# Side-chain replacements in a minibinder for an Fe/B12 periplasmic-binding domain-containing protein

The target is an Fe/B12 periplasmic-binding domain-containing protein from unclassified Deltaproteobacteria.

Target sequence: MTNPSDTAGILKSILHIGEITNREKEAGKLVEKLQKRLNNIAEQIKHKSKPRVFFQIGLEPVITVGKGTLINETIERAGGVNVAGLDTARYPRYSAEGIMQASPEIVLFAPMIHDKEFTAVKKFWQEFKGIPAVKNNKIYPVNTDLISRASPRIVDAIEKMALIFHPDIKKSIP

Starting binder: SREEQIRMLEKAIRYFERYGGPKKLIRAYRALLEEVKRGEVDDEEYERKSEAIWDMWVPSLFQ

Backbone model:
Amino acid sequence: MTNPSDTAGILKSILHIGEITNREKEAGKLVEKLQKRLNNIAEQIKHKSKPRVFFQIGLEPVITVGKGTLINETIERAGGVNVAGLDTARYPRYSAEGIMQASPEIVLFAPMIHDKEFTAVKKFWQEFKGIPAVKNNKIYPVNTDLISRASPRIVDAIEKMALIFHPDIKKSIP
Amino acid sequence: SREEQIRMLEKAIRYFERYGGPKKLIRAYRALLEEVKRGEVDDEEYERKSEAIWDMWVPSLFQ
Repeated sequence: MTNPSDTAGILKSILHIGEITNREKEAGKLVEKLQKRLNNIAEQIKHKSKPRVFFQIGLEPVITVGKGTLINETIERAGGVNVAGLDTARYPRYSAEGIMQASPEIVLFAPMIHDKEFTAVKKFWQEFKGIPAVKNNKIYPVNTDLISRASPRIVDAIEKMALIFHPDIKKSIP
Repeated sequence: SREEQIRMLEKAIRYFERYGGPKKLIRAYRALLEEVKRGEVDDEEYERKSEAIWDMWVPSLFQ
């Protein structure tokens, strides 16, 4: 039985399923491939300065992700600092004052996004012209399918976020 | 052995039923289980069919 809440747990669950289905070699090859992708990102970002990241999952109220969430780990593995990463609440609310104090350099939002929700998110953030993310137009949508479940698609999410946080890294290994 | 194959197939079915595996995957495991119980597959065909079910499951992780 597994209910993984982190990347290591996701990889372990694949190995466990390989064991119970008598596909240990196939599961091992899959995990090795995923681990190589994770290691590549970790190596490319290990000496880079880490931007402050605000991950928005709610608008009214403004809700983000805290310590112990899979998304928090994804941000960290991608080479960012989650501004709410020390918050023990899993889905803390932020006031306007809290946002200004956190001073994020990058805003990610995971909408149930259609065009009208994207516009509302952009309009909301324009009220915060004093933070670097707004000044530098670093407000990005993230595909919720990659991060909403504990699945190996989280590796895709880590790679995509790493490119957002560190545009000068290599997109893939040839 | 057939007994080991049955045990592993039953374990896999219980796992995917408990944790929400794809219905098509569960049906494939149940079909193979019945073939093994009836002696309708040798070890080579068991391995081939088991691998095919794995190949069905792995892409679903990326959907």

All structures and binding outcomes here are predictions, with no experimental measurements behind them.

## E47S/W54Q

Both replacements fell in binder helix 3. E47 made a salt bridge and a backbone hydrogen bond with target R23, while W54 lay against target I17, G18, R23, E26 and A27.

The predicted verdict was strongly unfavorable. The mutant could not be placed reliably on the target, plausibly because it gave up a charge pair and a broad aromatic surface together.

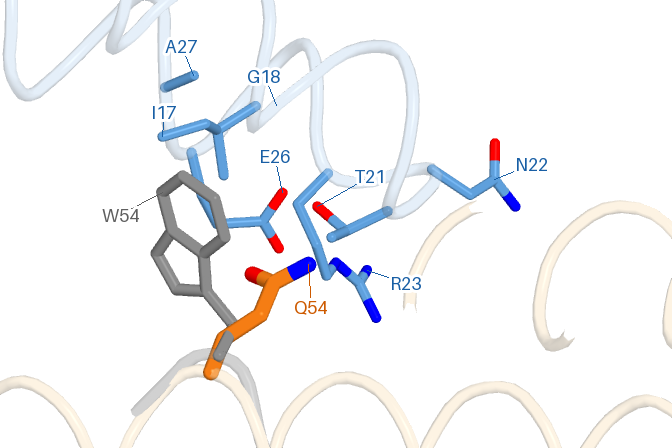
W54Q overlaid on the parent pose near target I17, R23 and E26, with the old side chain gray, the new one orange and target residues blue. Here and below, any dashes link polar atoms that lie close in one sampled model; a bond that most other predictions lack is treated as absent in the text.

## Y19V/E47W

Y19, in binder helix 1, only grazed target M1, while E47 paired with target R23.

This mutant was predicted to weaken binding greatly, and no dependable complex emerged. Tryptophan is bulky and cannot form the salt bridge, though the valine may also have contributed.

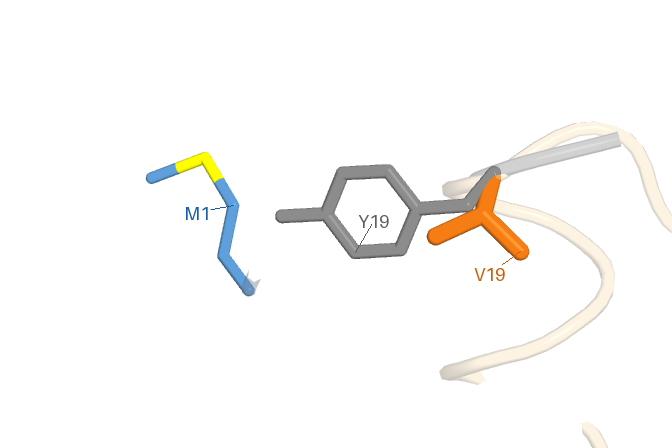
Y19V overlaid on the parent pose beside target M1.

## W54F/F62Y

Binder W54 covered the target patch around I17 and R23, and F62, at the end of helix 3, rested on target P152.

The mutant was modelled as a weaker binder than the parent sequence. Its placement was uncertain, so contacts could not show which aromatic swap mattered.

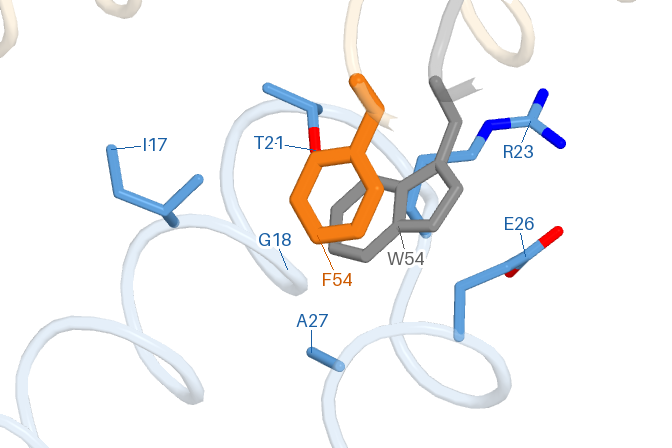
W54F near target I17, G18, R23, E26 and A27.

## F16E/Y19F

In binder helix 1, F16 touched target I17 and Y19 brushed target M1.

All told, this mutant was expected to bind much more weakly. It had no trustworthy docking position. A carboxylate beside a nonpolar isoleucine was a plausible liability, since burying a charge costs hydration.

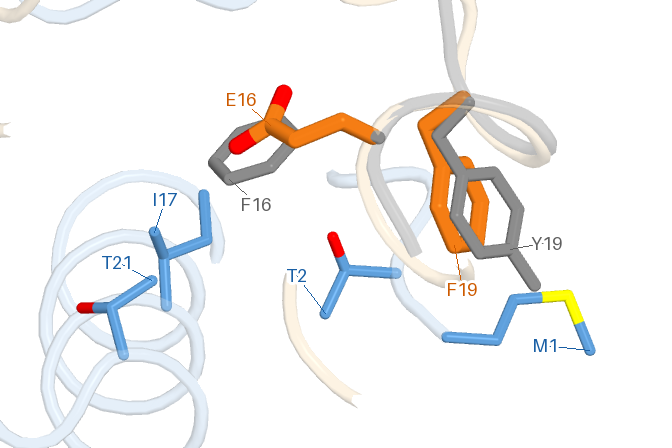
F16E/Y19F overlaid on the parent pose near target M1, T2, I17 and T21.

## F16L/L61M

Binder F16 leaned on target I17, and L61, in helix 3, met target P152.

The pair was predicted to be detrimental to binding. No reliable pose was available to explain why. Both positions stayed hydrophobic, which suggested that shape mattered too.

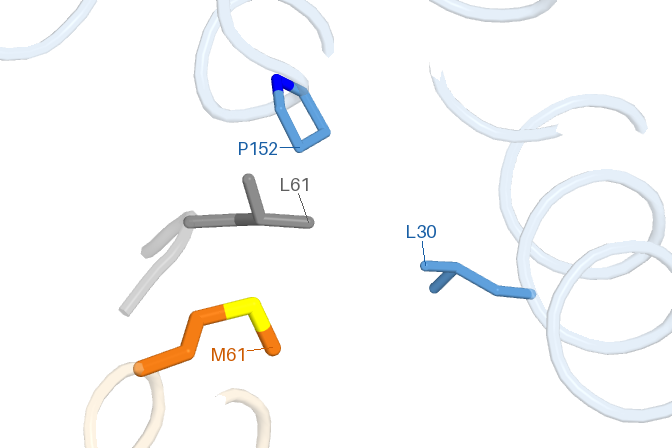
L61M overlaid on the parent pose near target L30 and P152.

## Y19H/E51A

Binder Y19 had little contact with target M1. E51, in helix 3, lay against target R23 but also near the like charge of target E26.

The computed verdict was favorable, and this mutant became the parent sequence. H19 reached target T2, while A51 only skimmed R23. Relief of charge repulsion was a reasonable explanation, although the histidine may have shared the credit.

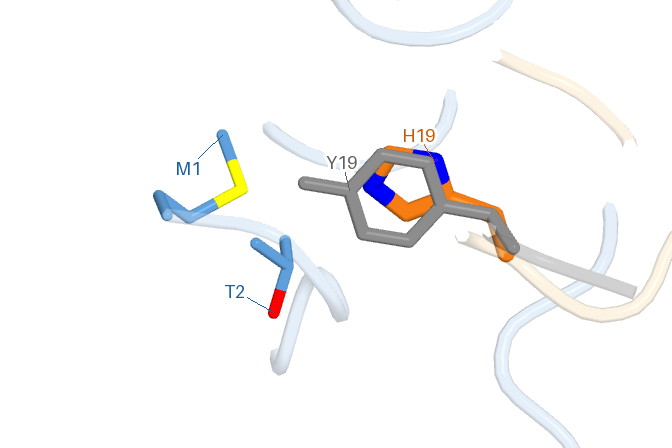
Y19H beside target M1 and T2.

## M8R/Y15T

In helix 1 of the new parent sequence, M8 contacted target I20 and T21, and Y15 spanned target H16, I17 and I20.

These replacements were predicted to weaken binding. R8 hydrogen-bonded to target N22, and binder H19 to the target M1 backbone. However, T15 touched only target M1 and I20, binder S50 lost its hydrogen bond to target R23, and binder V58 left target L30. The new polar contacts apparently could not offset the lost coverage.

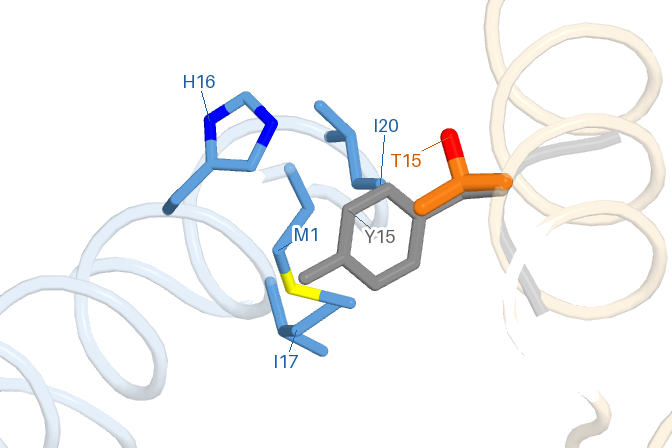
Y15T near target M1, H16, I17 and I20.

## K11M/W54F

K11, in binder helix 1, lay along target I20, and W54 still covered its patch around target I17 and R23.

The mutant came out as a far weaker predicted binder than the parent sequence, with no credible bound arrangement. This second setback involving W54F cast suspicion on the smaller ring, without clearing K11M.

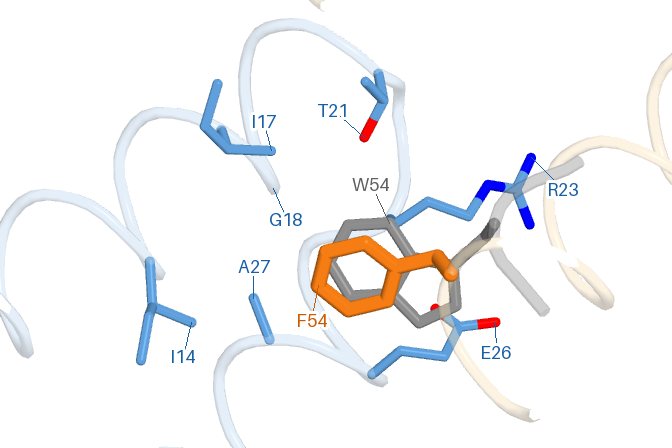
W54F near target I14, I17, R23 and E26.

## F16L/F62L

Binder F16 contacted target I17, and F62 sat against target L30 and P152.

Overall, the mutant was computed to bind more weakly. L16 kept I17, but L62 had no lasting target contact. The binder shifted, forming hydrogen bonds from Y15 to target S13 and from the G20 backbone to that of target A150. Leucine may have been too small to hold the end of helix 3 in place.

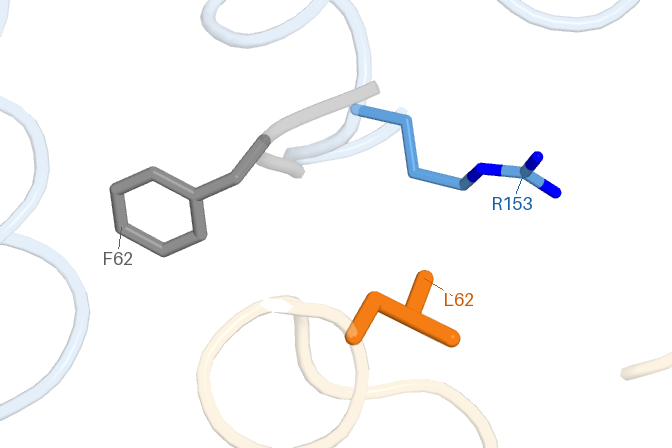
F62L near target R153, with the old binder overlaid on the new pose.

## M8H/P59A

Binder M8 touched target I20 and T21, whereas P59, in helix 3, made no consistent target contact.

The pair was predicted to be highly beneficial, and both replacements were carried forward. H8 settled against target N22, A59 stayed clear of the target, and binder W57 gained contact with target I14. Proline lacks the amide hydrogen needed for helical hydrogen bonding, so alanine may have steadied helix 3. Neither replacement was tested alone.

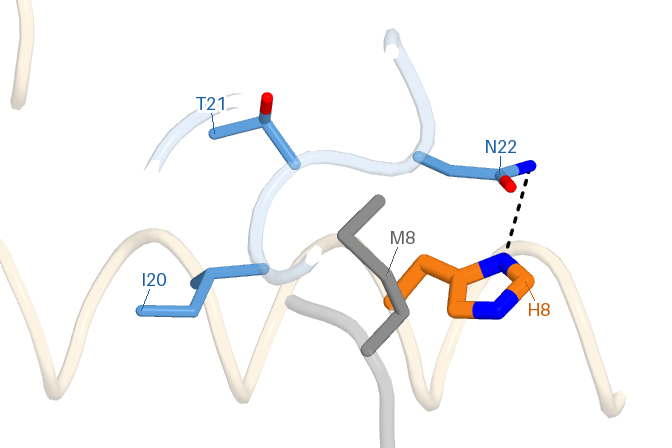
M8H near target I20, T21 and N22.

## L61F/F62Y

Binder L61 and F62 both rested on target P152, in a loop-to-helix junction.

The modelled verdict was favorable, making this mutant the parent sequence. F61 spread across target S151, P152 and R153 and made a backbone hydrogen bond to R153. Y62 also lay against R153, although binder V58 lost target L30. Aromatic faces suit proline rings and arginine side chains, which probably helped here.

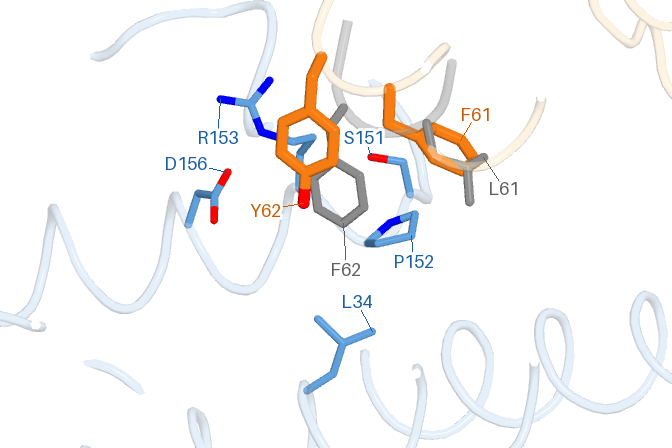
L61F/F62Y near target S151, P152, R153 and D156.

## H8M/W54F

Binder H8 touched target N22, and W54 retained target I17, G18, R23, E26 and A27.

This mutant was predicted to weaken binding sharply. M8 kept N22, but F54 no longer reached I17 or G18, and binder S50 lost its hydrogen bond to R23. New contacts from binder Y15 to target H16 and binder V58 to target L30 did not compensate. Phenylalanine seemed too small to span the patch, though reverting position 8 may also have hurt.

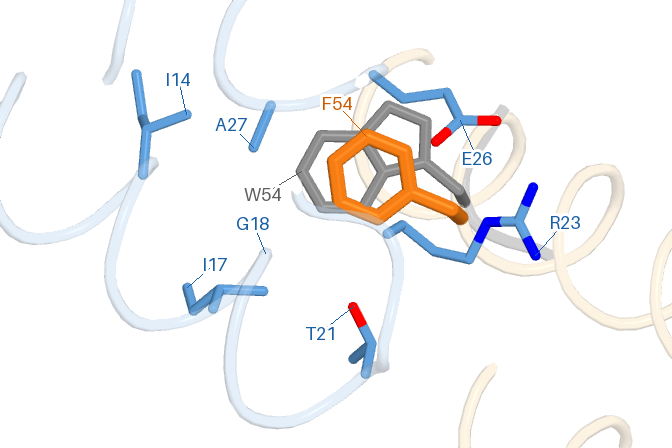
W54F near target I17, G18, R23, E26 and A27.

## F16V/A51D

Binder F16 now only brushed target I17 and T21, and A51 lightly met target R23 and E26.

The mutant was a much weaker binder than the parent sequence in the prediction, and its position on the target was unresolved. Aspartate probably restored repulsion with E26, and both new residues tend to form helices poorly.

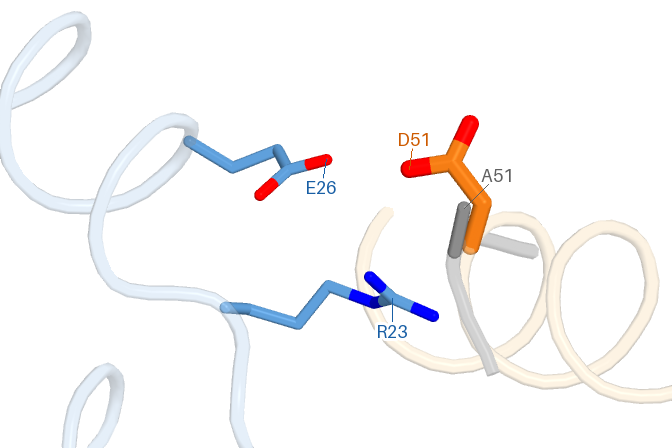
A51D beside target R23 and E26.

## A12G/S50N

A12, in binder helix 1, grazed target I20 and T21, while S50, in helix 3, hydrogen-bonded to target R23.

On balance, predicted binding was about the same, and the parent sequence was retained. G12 remained marginal, and N50 hydrogen-bonded to the target T21 backbone instead. In the binder, H8 gained target I20 and T21 and Y15 gained target H16, while Y15 and H19 lost packing with target M1. The exchanges appeared to cancel.

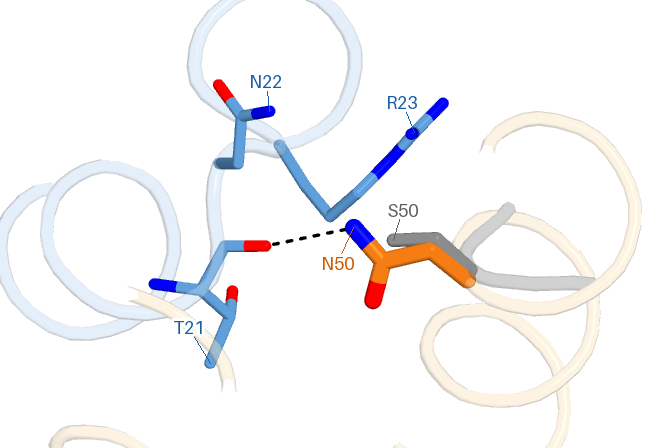
S50N near target T21, N22 and R23.

## W54D/F61I

Binder W54 covered the target surface from I17 to A27, and F61 lay across target S151, P152 and R153.

The replacements were expected to be severely detrimental to binding. No convincing complex formed. Both large rings were gone, and an aspartate at 54 would presumably have faced the like charge of target E26.

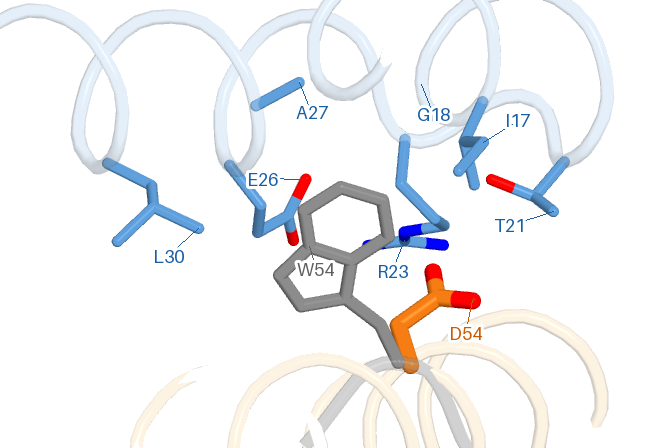
W54D overlaid on the parent pose near target I17, R23, E26 and L30.

## H19I/W54K

Binder H19 touched target M1 and hydrogen-bonded to its backbone, while W54 held its usual patch around target R23.

The computed verdict was strongly unfavorable, and the mutant could not be positioned with confidence. Isoleucine's side chain cannot hydrogen-bond, and lysine probably traded flat packing for a positive charge beside R23.

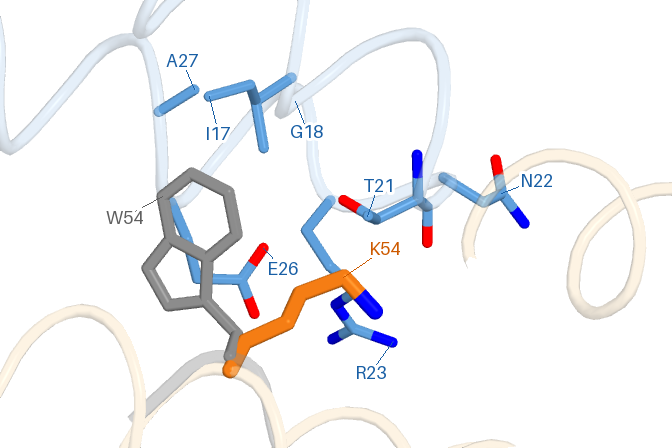
W54K overlaid on the parent pose near target I17, R23 and E26.

## What the predictions favor

The best design carried M8H/Y19H/E51A/P59A/L61F/F62Y. It had a confidently modelled interface and was predicted to bind far better than the starting binder.

Final binder: SREEQIRHLEKAIRYFERHGGPKKLIRAYRALLEEVKRGEVDDEEYERKSAAIWDMWVASFYQ

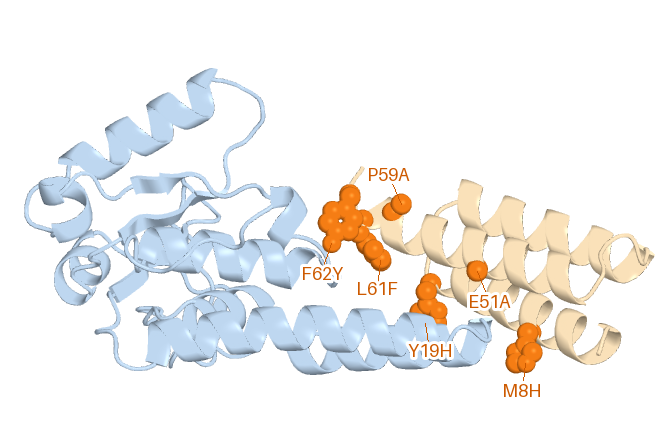
The whole final complex, with the target pale blue, the binder pale orange and side chains that differ from the start as orange spheres.

The predictions favor tryptophan at binder position 54, spanning target I17, G18, R23, E26 and A27. Every mutant that replaced it fared worse, though each carried another replacement too. Nearby, target R23 suits an acidic partner at binder 47 and a hydrogen-bonding side chain at 50, where serine and asparagine both appeared workable.

Aromatic residues are favored around this center. Binder Y15 covers target M1, I17 and I20, W57 meets target I14 and I17, and F61 and Y62 engage the target's S151–R153 stretch. Histidines at binder 8 and 19 fit the edges at target N22 and M1. F16 also seems worth keeping despite its light contact.

The models argue against shrinking these rings, placing a charge at binder 54, or putting an acid at binder 51 near target E26. They also lean toward alanine over proline at binder 59, a reminder that a residue with no target contact may still shape the helix that carries the interface.